# Side-chain changes in a nanobody against a Clostridium toxin

The target, a RelE/ParE family toxin from a Clostridium type II toxin-antitoxin system: MQNTITYSPHYNKKINKIFDDLECISTARMARFLKSYINAIETITIYANSSSNPNEKRLQMLNYKFKFFDEYVLIYRISNSNIIKMRDIYSQNENYQEYI

The starting binder, a nanobody: QVQLQESGGGLVQPGGSLRLSCIASGRTSGIFAMGWFRQVPGKERTFVSGIFGRSDSTYYVNSVKGRFTISRDRAKNTVYLQMNSLKPEDTAVYYCAAFDLAENKMYWGQGTQVTVSS

The predicted pose of the binder on its target:
């Protein structure tokens, strides 16, 4: 019961930027982020439907999910073939639902 | 794809030392970080130490800080964990891990048993 995750080019650019920024801040912060990030990805792979739903009904009907981890939120969509499409990542302090 | 192969585990008395090695092979150009996790039966796998980024910044959990040293030989795609002053609570299966940032994927080795017992 394992889903396959695909990553958008937009997501890849953002995650790379986050890692670059964290490496400049501190190794401890980087290690904490990576540990939490890997756990979040593994949880999504196994329990894709357990994450939070967006407020907007249209996104709910498109099967969008929000996974919170560390100080961030992962935004992904579950497709009909058990493929997870990772769309974006935001700081939890952003109005991320308005950007989708 | 990346394949990881650990070596160097074994049985050692308290206070002893072991050196673990992990060789990465395959498409290794995207590897951002390498490190070690450990798992005791019945418990979840826990982070031990990692080496990150282009600067080879290192990080250790408090329980091994000062006793374990992680290092990397980039030419050989190998990460090492020098474990000194070993204690019975260090007994676990140690897993090498590599995070490929370009693929956004974590790779795991098969594990190597470390047993610290008198």

The site is largely helical. Target Phe19, Met30, Leu34, Tyr37 and Ile38 offer a hydrophobic surface, met by binder Phe32 (CDR1), Phe52 (CDR2), and Phe99, Leu101 and Met106 (CDR3). CDR2 also reaches target Glu23 and Thr27, while CDR3 reaches target Tyr7 on a strand. Numbering is sequential along each chain, with no antibody scheme applied.

The structures and binding outcomes here are all predictions, with no experiment behind them. Each variant is built on, and compared with, the best design so far, called the incumbent.

## Met106→Leu

Calculations indicate that Met106→Leu disfavors complex formation. Met106, in CDR3, rests on target Ile38. Leucine is also hydrophobic, but the variant cannot be placed reliably, so its contacts are unknown. The starting design remains the incumbent.

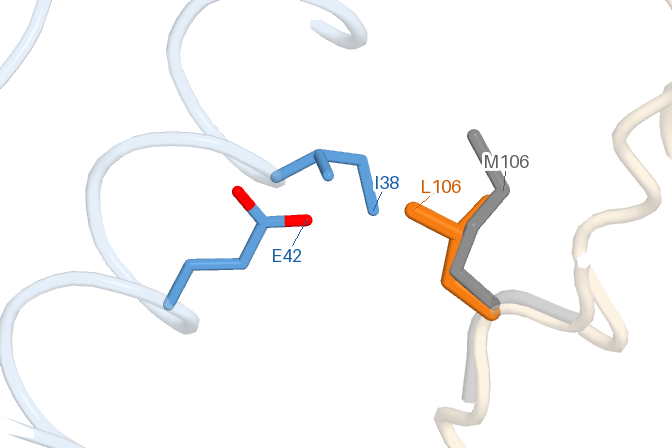
Met106→Leu overlaid on the incumbent's pose near target Ile38 and Glu42, with the old side chain gray, the new one orange and target residues blue. Throughout, dashed lines are the polar contacts of just the one model drawn; some don't hold up in repeat predictions, and the text doesn't count them.

## Gly53→Leu + Ala102→Asp

For Gly53→Leu + Ala102→Asp, the predicted call is much better. Gly53, in CDR2, only grazes target Glu23, and Leu53 has no stable contact. Neither does CDR3 position 102, before or after. However, binder Arg54, whose backbone hydrogen-bonds to Glu23 at the start, now forms a salt bridge with it. Replacing a flexible glycine may steady the loop, though neither change can be credited alone. Both are carried forward in the new incumbent.

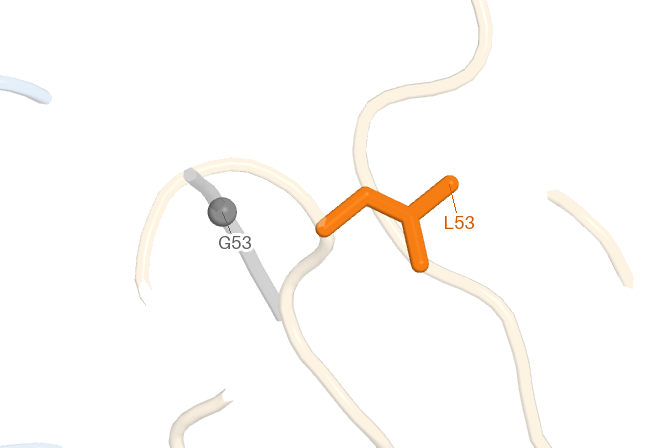
Gly53→Leu, with the old binder overlaid on the new pose and no target residue near enough to draw.

## Phe99→Tyr

The computed binding outlook for Phe99→Tyr is strongly negative. In the incumbent, this CDR3 ring lies against target Leu34, Tyr37 and Ile38; the variant has no dependable pose. Tyrosine adds only a hydroxyl, which suggests that this hydrophobic patch has little room for extra bulk or polarity.

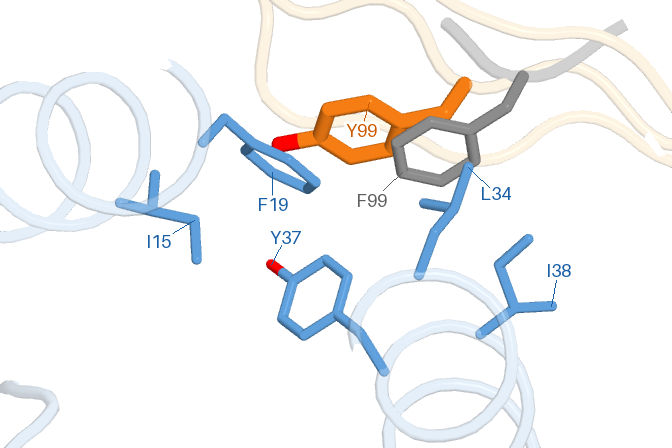
Phe99→Tyr among target Ile15, Phe19, Leu34, Tyr37 and Ile38.

## Phe52→Pro + Arg54→Pro

The Phe52→Pro + Arg54→Pro variant's predicted affinity falls sharply. In the incumbent's CDR2, Phe52 covers target Thr27, Met30, Ala31 and Leu34, and Arg54 pairs with target Asp20 and Glu23. The prolines remove a ring and a charge while restricting the backbone. No clear binding mode emerges, and any of these effects could be responsible.

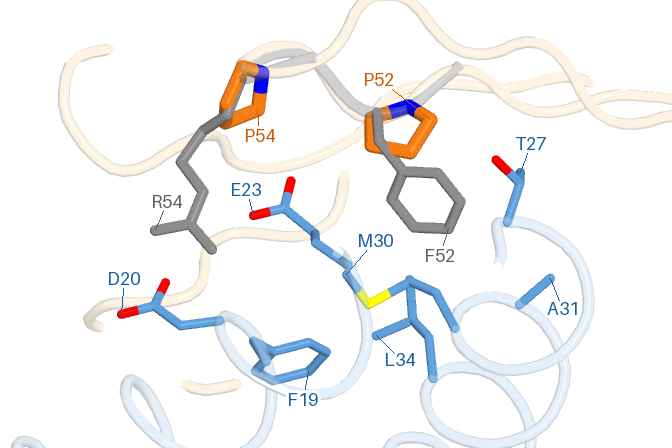
Phe52→Pro + Arg54→Pro overlaid on the incumbent's pose, with target Phe19, Asp20, Glu23, Thr27, Met30, Ala31 and Leu34.

## Asn104→Ile

With Asn104→Ile installed, the binder is expected to be far inferior. Asn104, in CDR3, touches target Tyr7 and Tyr37 and hydrogen-bonds to the latter. Isoleucine's side chain cannot make that bond, and the variant's placement is uncertain. The position probably needs a polar group despite its aromatic surroundings.

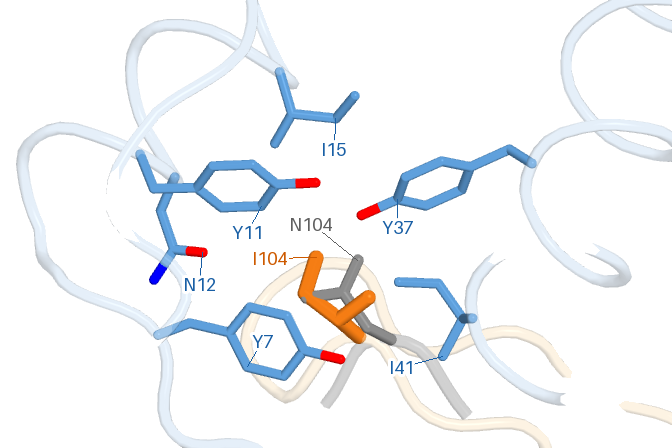
Asn104→Ile near target Tyr7, Tyr11, Asn12, Ile15, Tyr37 and Ile41.

## Arg54→Asp

Calculations indicate that Arg54→Asp strongly disfavors complex formation. The arginine forms salt bridges with target Asp20 and Glu23, whereas aspartate would bring a negative charge toward those carboxylates. No trustworthy pose is found, but lost attraction and added repulsion are plausible causes.

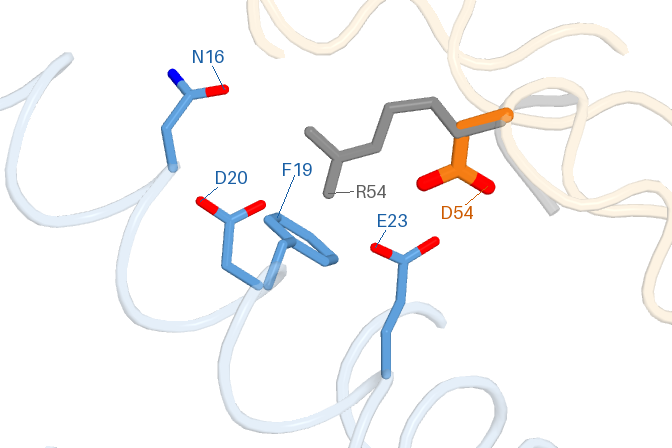
Arg54→Asp overlaid on the incumbent's pose, facing target Asn16, Phe19, Asp20 and Glu23.

## Phe52→His

For Phe52→His, the predicted call is much worse. Histidine keeps a flat ring, but a smaller and more polar one, and the complex no longer settles into a clear arrangement. The mostly nonpolar surface that Phe52 covers, including target Met30, Ala31 and Leu34, probably offers little to compensate for burying ring nitrogens.

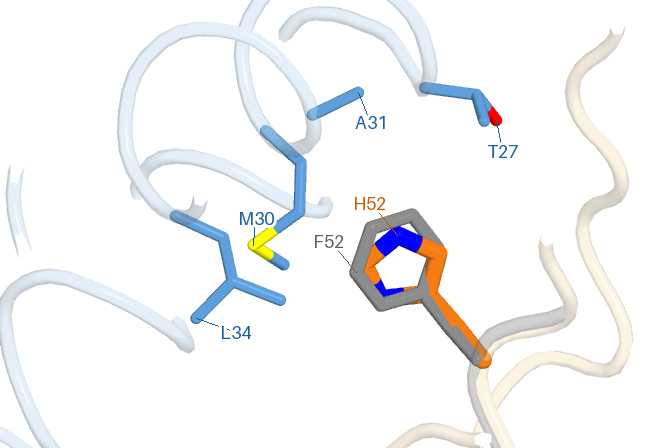
Phe52→His overlaid on the incumbent's pose, beside target Thr27, Met30, Ala31 and Leu34.

## Phe32→Tyr + Phe99→Arg

The computed outlook for Phe32→Tyr + Phe99→Arg is strongly negative. Phe32, in CDR1, sits against target Phe19 and Met30, and Phe99 against Leu34, Tyr37 and Ile38. Both changes bring polar groups to hydrophobic surfaces, and the variant cannot be positioned with confidence. Burying arginine's charge could suffice to explain this, so the effect of Tyr32 remains open.

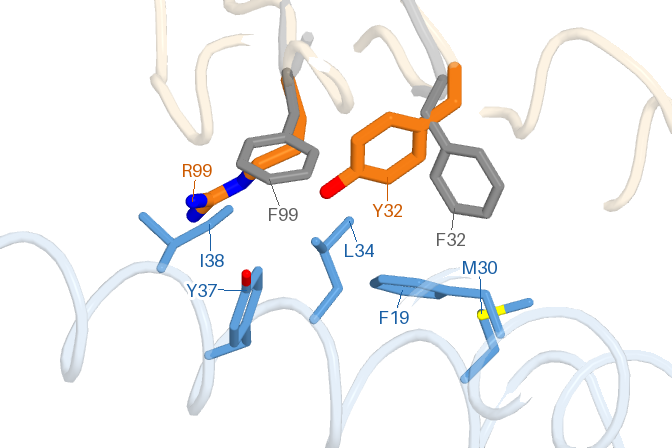
Phe32→Tyr + Phe99→Arg overlaid on the incumbent's pose, with target Phe19, Met30, Leu34, Tyr37 and Ile38.

## Asp56→Gly

The Asp56→Gly variant's predicted affinity is roughly maintained. Neither residue makes a lasting contact with the target from this CDR2 position, which may be why losing the side chain matters so little. The incumbent keeps Asp56.

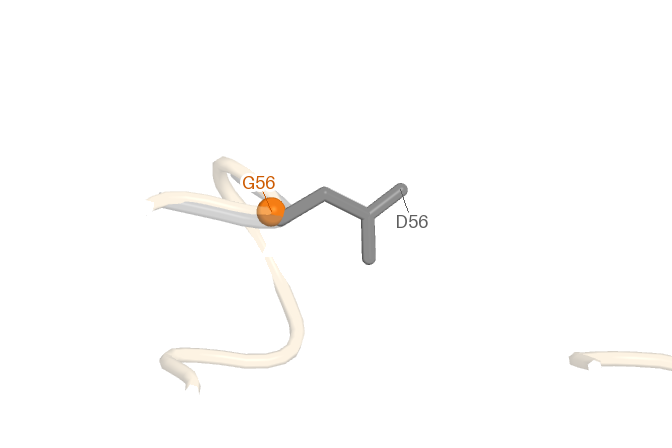
Asp56→Gly, with no target residue near enough to draw.

## Phe99→Ser

With Phe99→Ser installed, the binder is expected to be much weaker, and its pose is unresolved. Serine is small and polar, unable to cover target Leu34, Tyr37 and Ile38 as the ring does. Taken with the tyrosine result, this suggests a need for a large, fully nonpolar side chain.

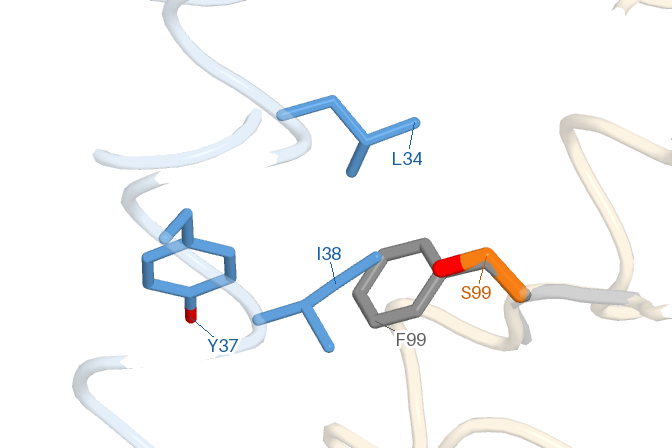
Phe99→Ser overlaid on the incumbent's pose, opposite target Leu34, Tyr37 and Ile38.

## Arg54→His

Calculations indicate that Arg54→His strongly disfavors binding, with no convincing pose. Histidine is shorter than arginine and mostly uncharged at neutral pH, a poor partner for target Asp20 and Glu23. Since it fares badly without adding a negative charge, loss of the salt bridges may explain both this result and the aspartate one.

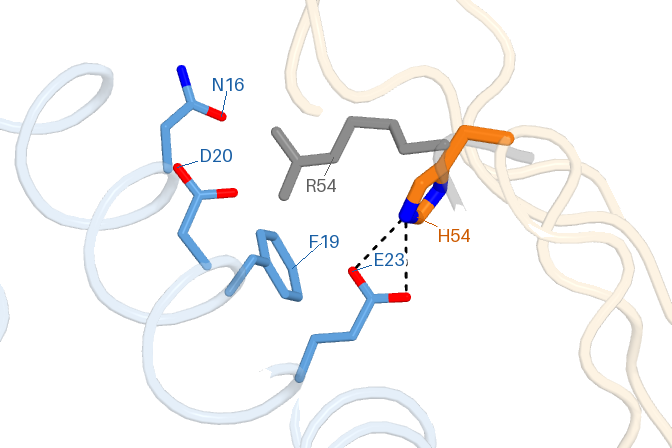
Arg54→His near target Asn16, Phe19, Asp20 and Glu23.

## Leu101→Val

For Leu101→Val, the predicted call is worse. Both side chains touch target Phe19 from CDR3, but other contacts shift. Binder Phe99 gains contact with Phe19 and binder Ser55 hydrogen-bonds to target Glu23, while binder Phe52 loses target Leu34. The shorter valine may pull the interface into a poorer fit, though these mixed shifts do not settle the cause.

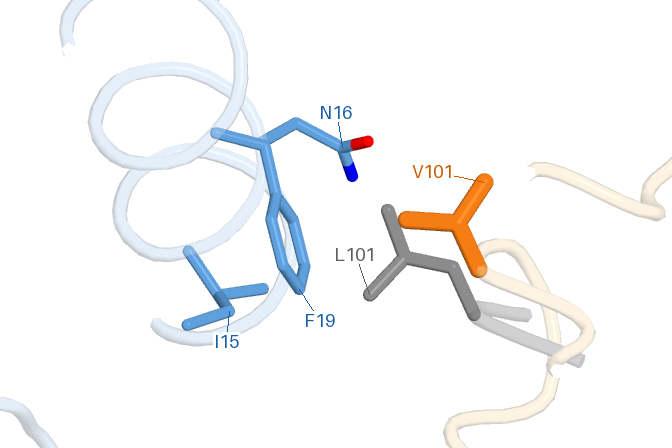
Leu101→Val beside target Ile15, Asn16 and Phe19.

## Met106→Leu on the Leu53 + Asp102 background

The computed outlook for Met106→Leu on this background is negative, as it is on the starting design. This time a pose is available, and leucine meets target Ile38 just as methionine does. The contacts therefore do not explain the loss; perhaps the unbranched, flexible methionine fits more closely.

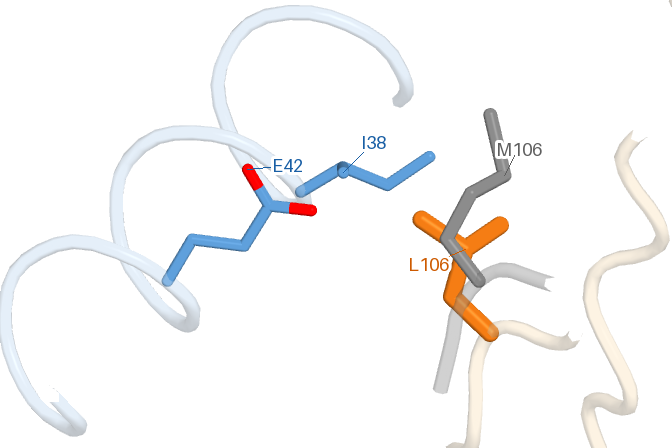
Met106→Leu beside target Ile38 and Glu42.

## Phe99→Ile + Leu101→Arg

The Phe99→Ile + Leu101→Arg variant's predicted affinity drops steeply. Ile99 keeps target Leu34 and Ile38 but loses target Tyr37, against which binder Asn104 also stops packing. Arg101 retains target Phe19 and adds hydrogen bonds to Asn16 and a salt bridge to Asp20. Binder framework residues also join in, Phe37 and Trp108 on target Ile38 and Phe47 on target Lys35.

New contacts thus do not guarantee a better design. Poorer packing around target Tyr37 may outweigh them, but the two changes cannot be judged separately.

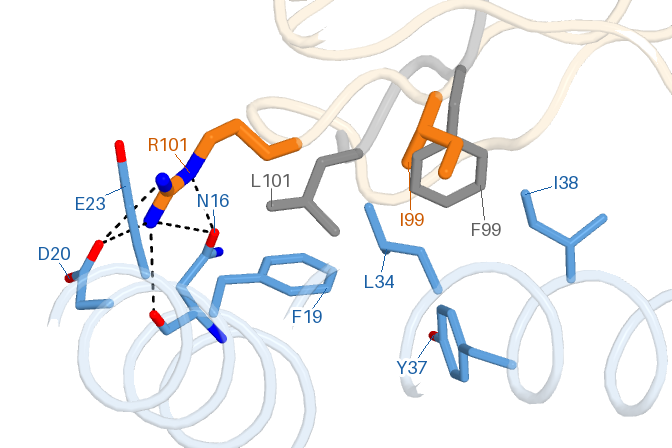
Phe99→Ile + Leu101→Arg with target Asn16, Phe19, Asp20, Glu23, Leu34, Tyr37 and Ile38.

## Tyr59→Arg + Phe99→Tyr

With Tyr59→Arg + Phe99→Tyr installed, the binder is expected to be far inferior, and no reliable pose emerges. Tyr59, in CDR2, lies over target Ala28 and Ala31, which offer no charged partner for arginine. However, Tyr99 alone already gives a large predicted loss at the Leu34, Tyr37 and Ile38 patch, so we learn little about position 59.

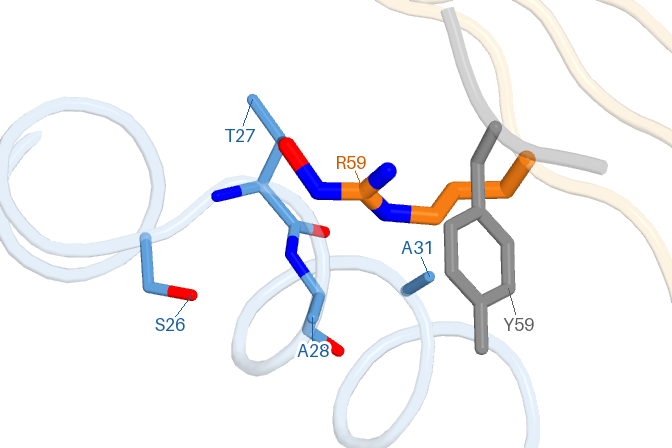
Tyr59→Arg near target Ser26, Thr27, Ala28 and Ala31.

## Asn104→His

Calculations indicate that Asn104→His favors complex formation. Like asparagine, histidine touches target Tyr7 and hydrogen-bonds to Tyr37. It gives up packing against Tyr37, but gains packing against target Tyr11 and a hydrogen bond to Asn12. A polar ring seems to suit this tyrosine-rich corner by combining a flat face with the hydrogen bonding that isoleucine lacks. This variant becomes the incumbent.

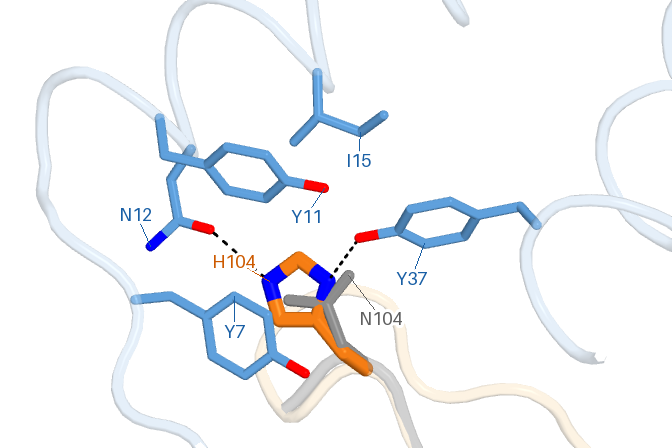
Asn104→His among target Tyr7, Tyr11, Asn12, Ile15 and Tyr37.

## What the target wants from a binder

The best design carries Gly53→Leu + Ala102→Asp + Asn104→His and is predicted to bind much better than the start, with a confidently modelled interface.

Its sequence: QVQLQESGGGLVQPGGSLRLSCIASGRTSGIFAMGWFRQVPGKERTFVSGIFLRSDSTYYVNSVKGRFTISRDRAKNTVYLQMNSLKPEDTAVYYCAAFDLDEHKMYWGQGTQVTVSS

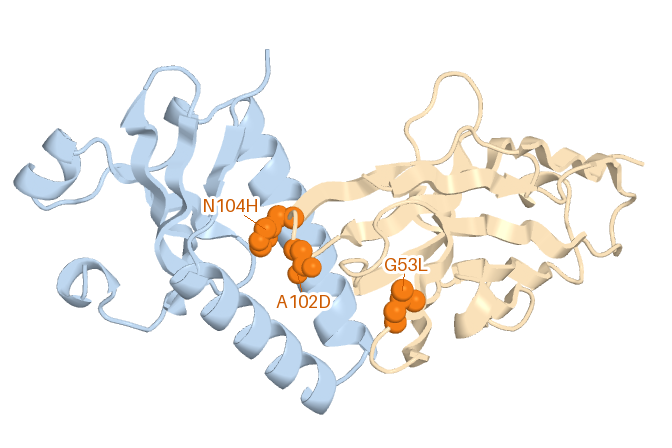
The whole final complex, with the target pale blue, the binder pale orange and side chains that differ from the start as orange spheres.

The predictions favor a hydrophobic center with well-matched polar edges. In the center, they favor binder Phe52 over target Met30, Ala31 and Leu34, and binder Phe99 over target Leu34, Tyr37 and Ile38. Leucine is preferred to valine at binder position 101, against target Phe19, and methionine to leucine at 106, against target Ile38. Binder Phe32 and Tyr59 add packing, though neither is tested alone.

At one edge, target Asp20 and Glu23 call for a long, positive side chain, supplied by binder Arg54. At the other, the target's tyrosines and Asn12 suit a hydrogen-bonding ring, binder His104. Leu53 and Asp102 help as a pair without steady contacts of their own, while position 56 tolerates glycine.

The predictions argue against smaller or more polar residues at binder positions 52 and 99, against removing the positive charge at 54, and against a purely hydrophobic side chain such as isoleucine at 104.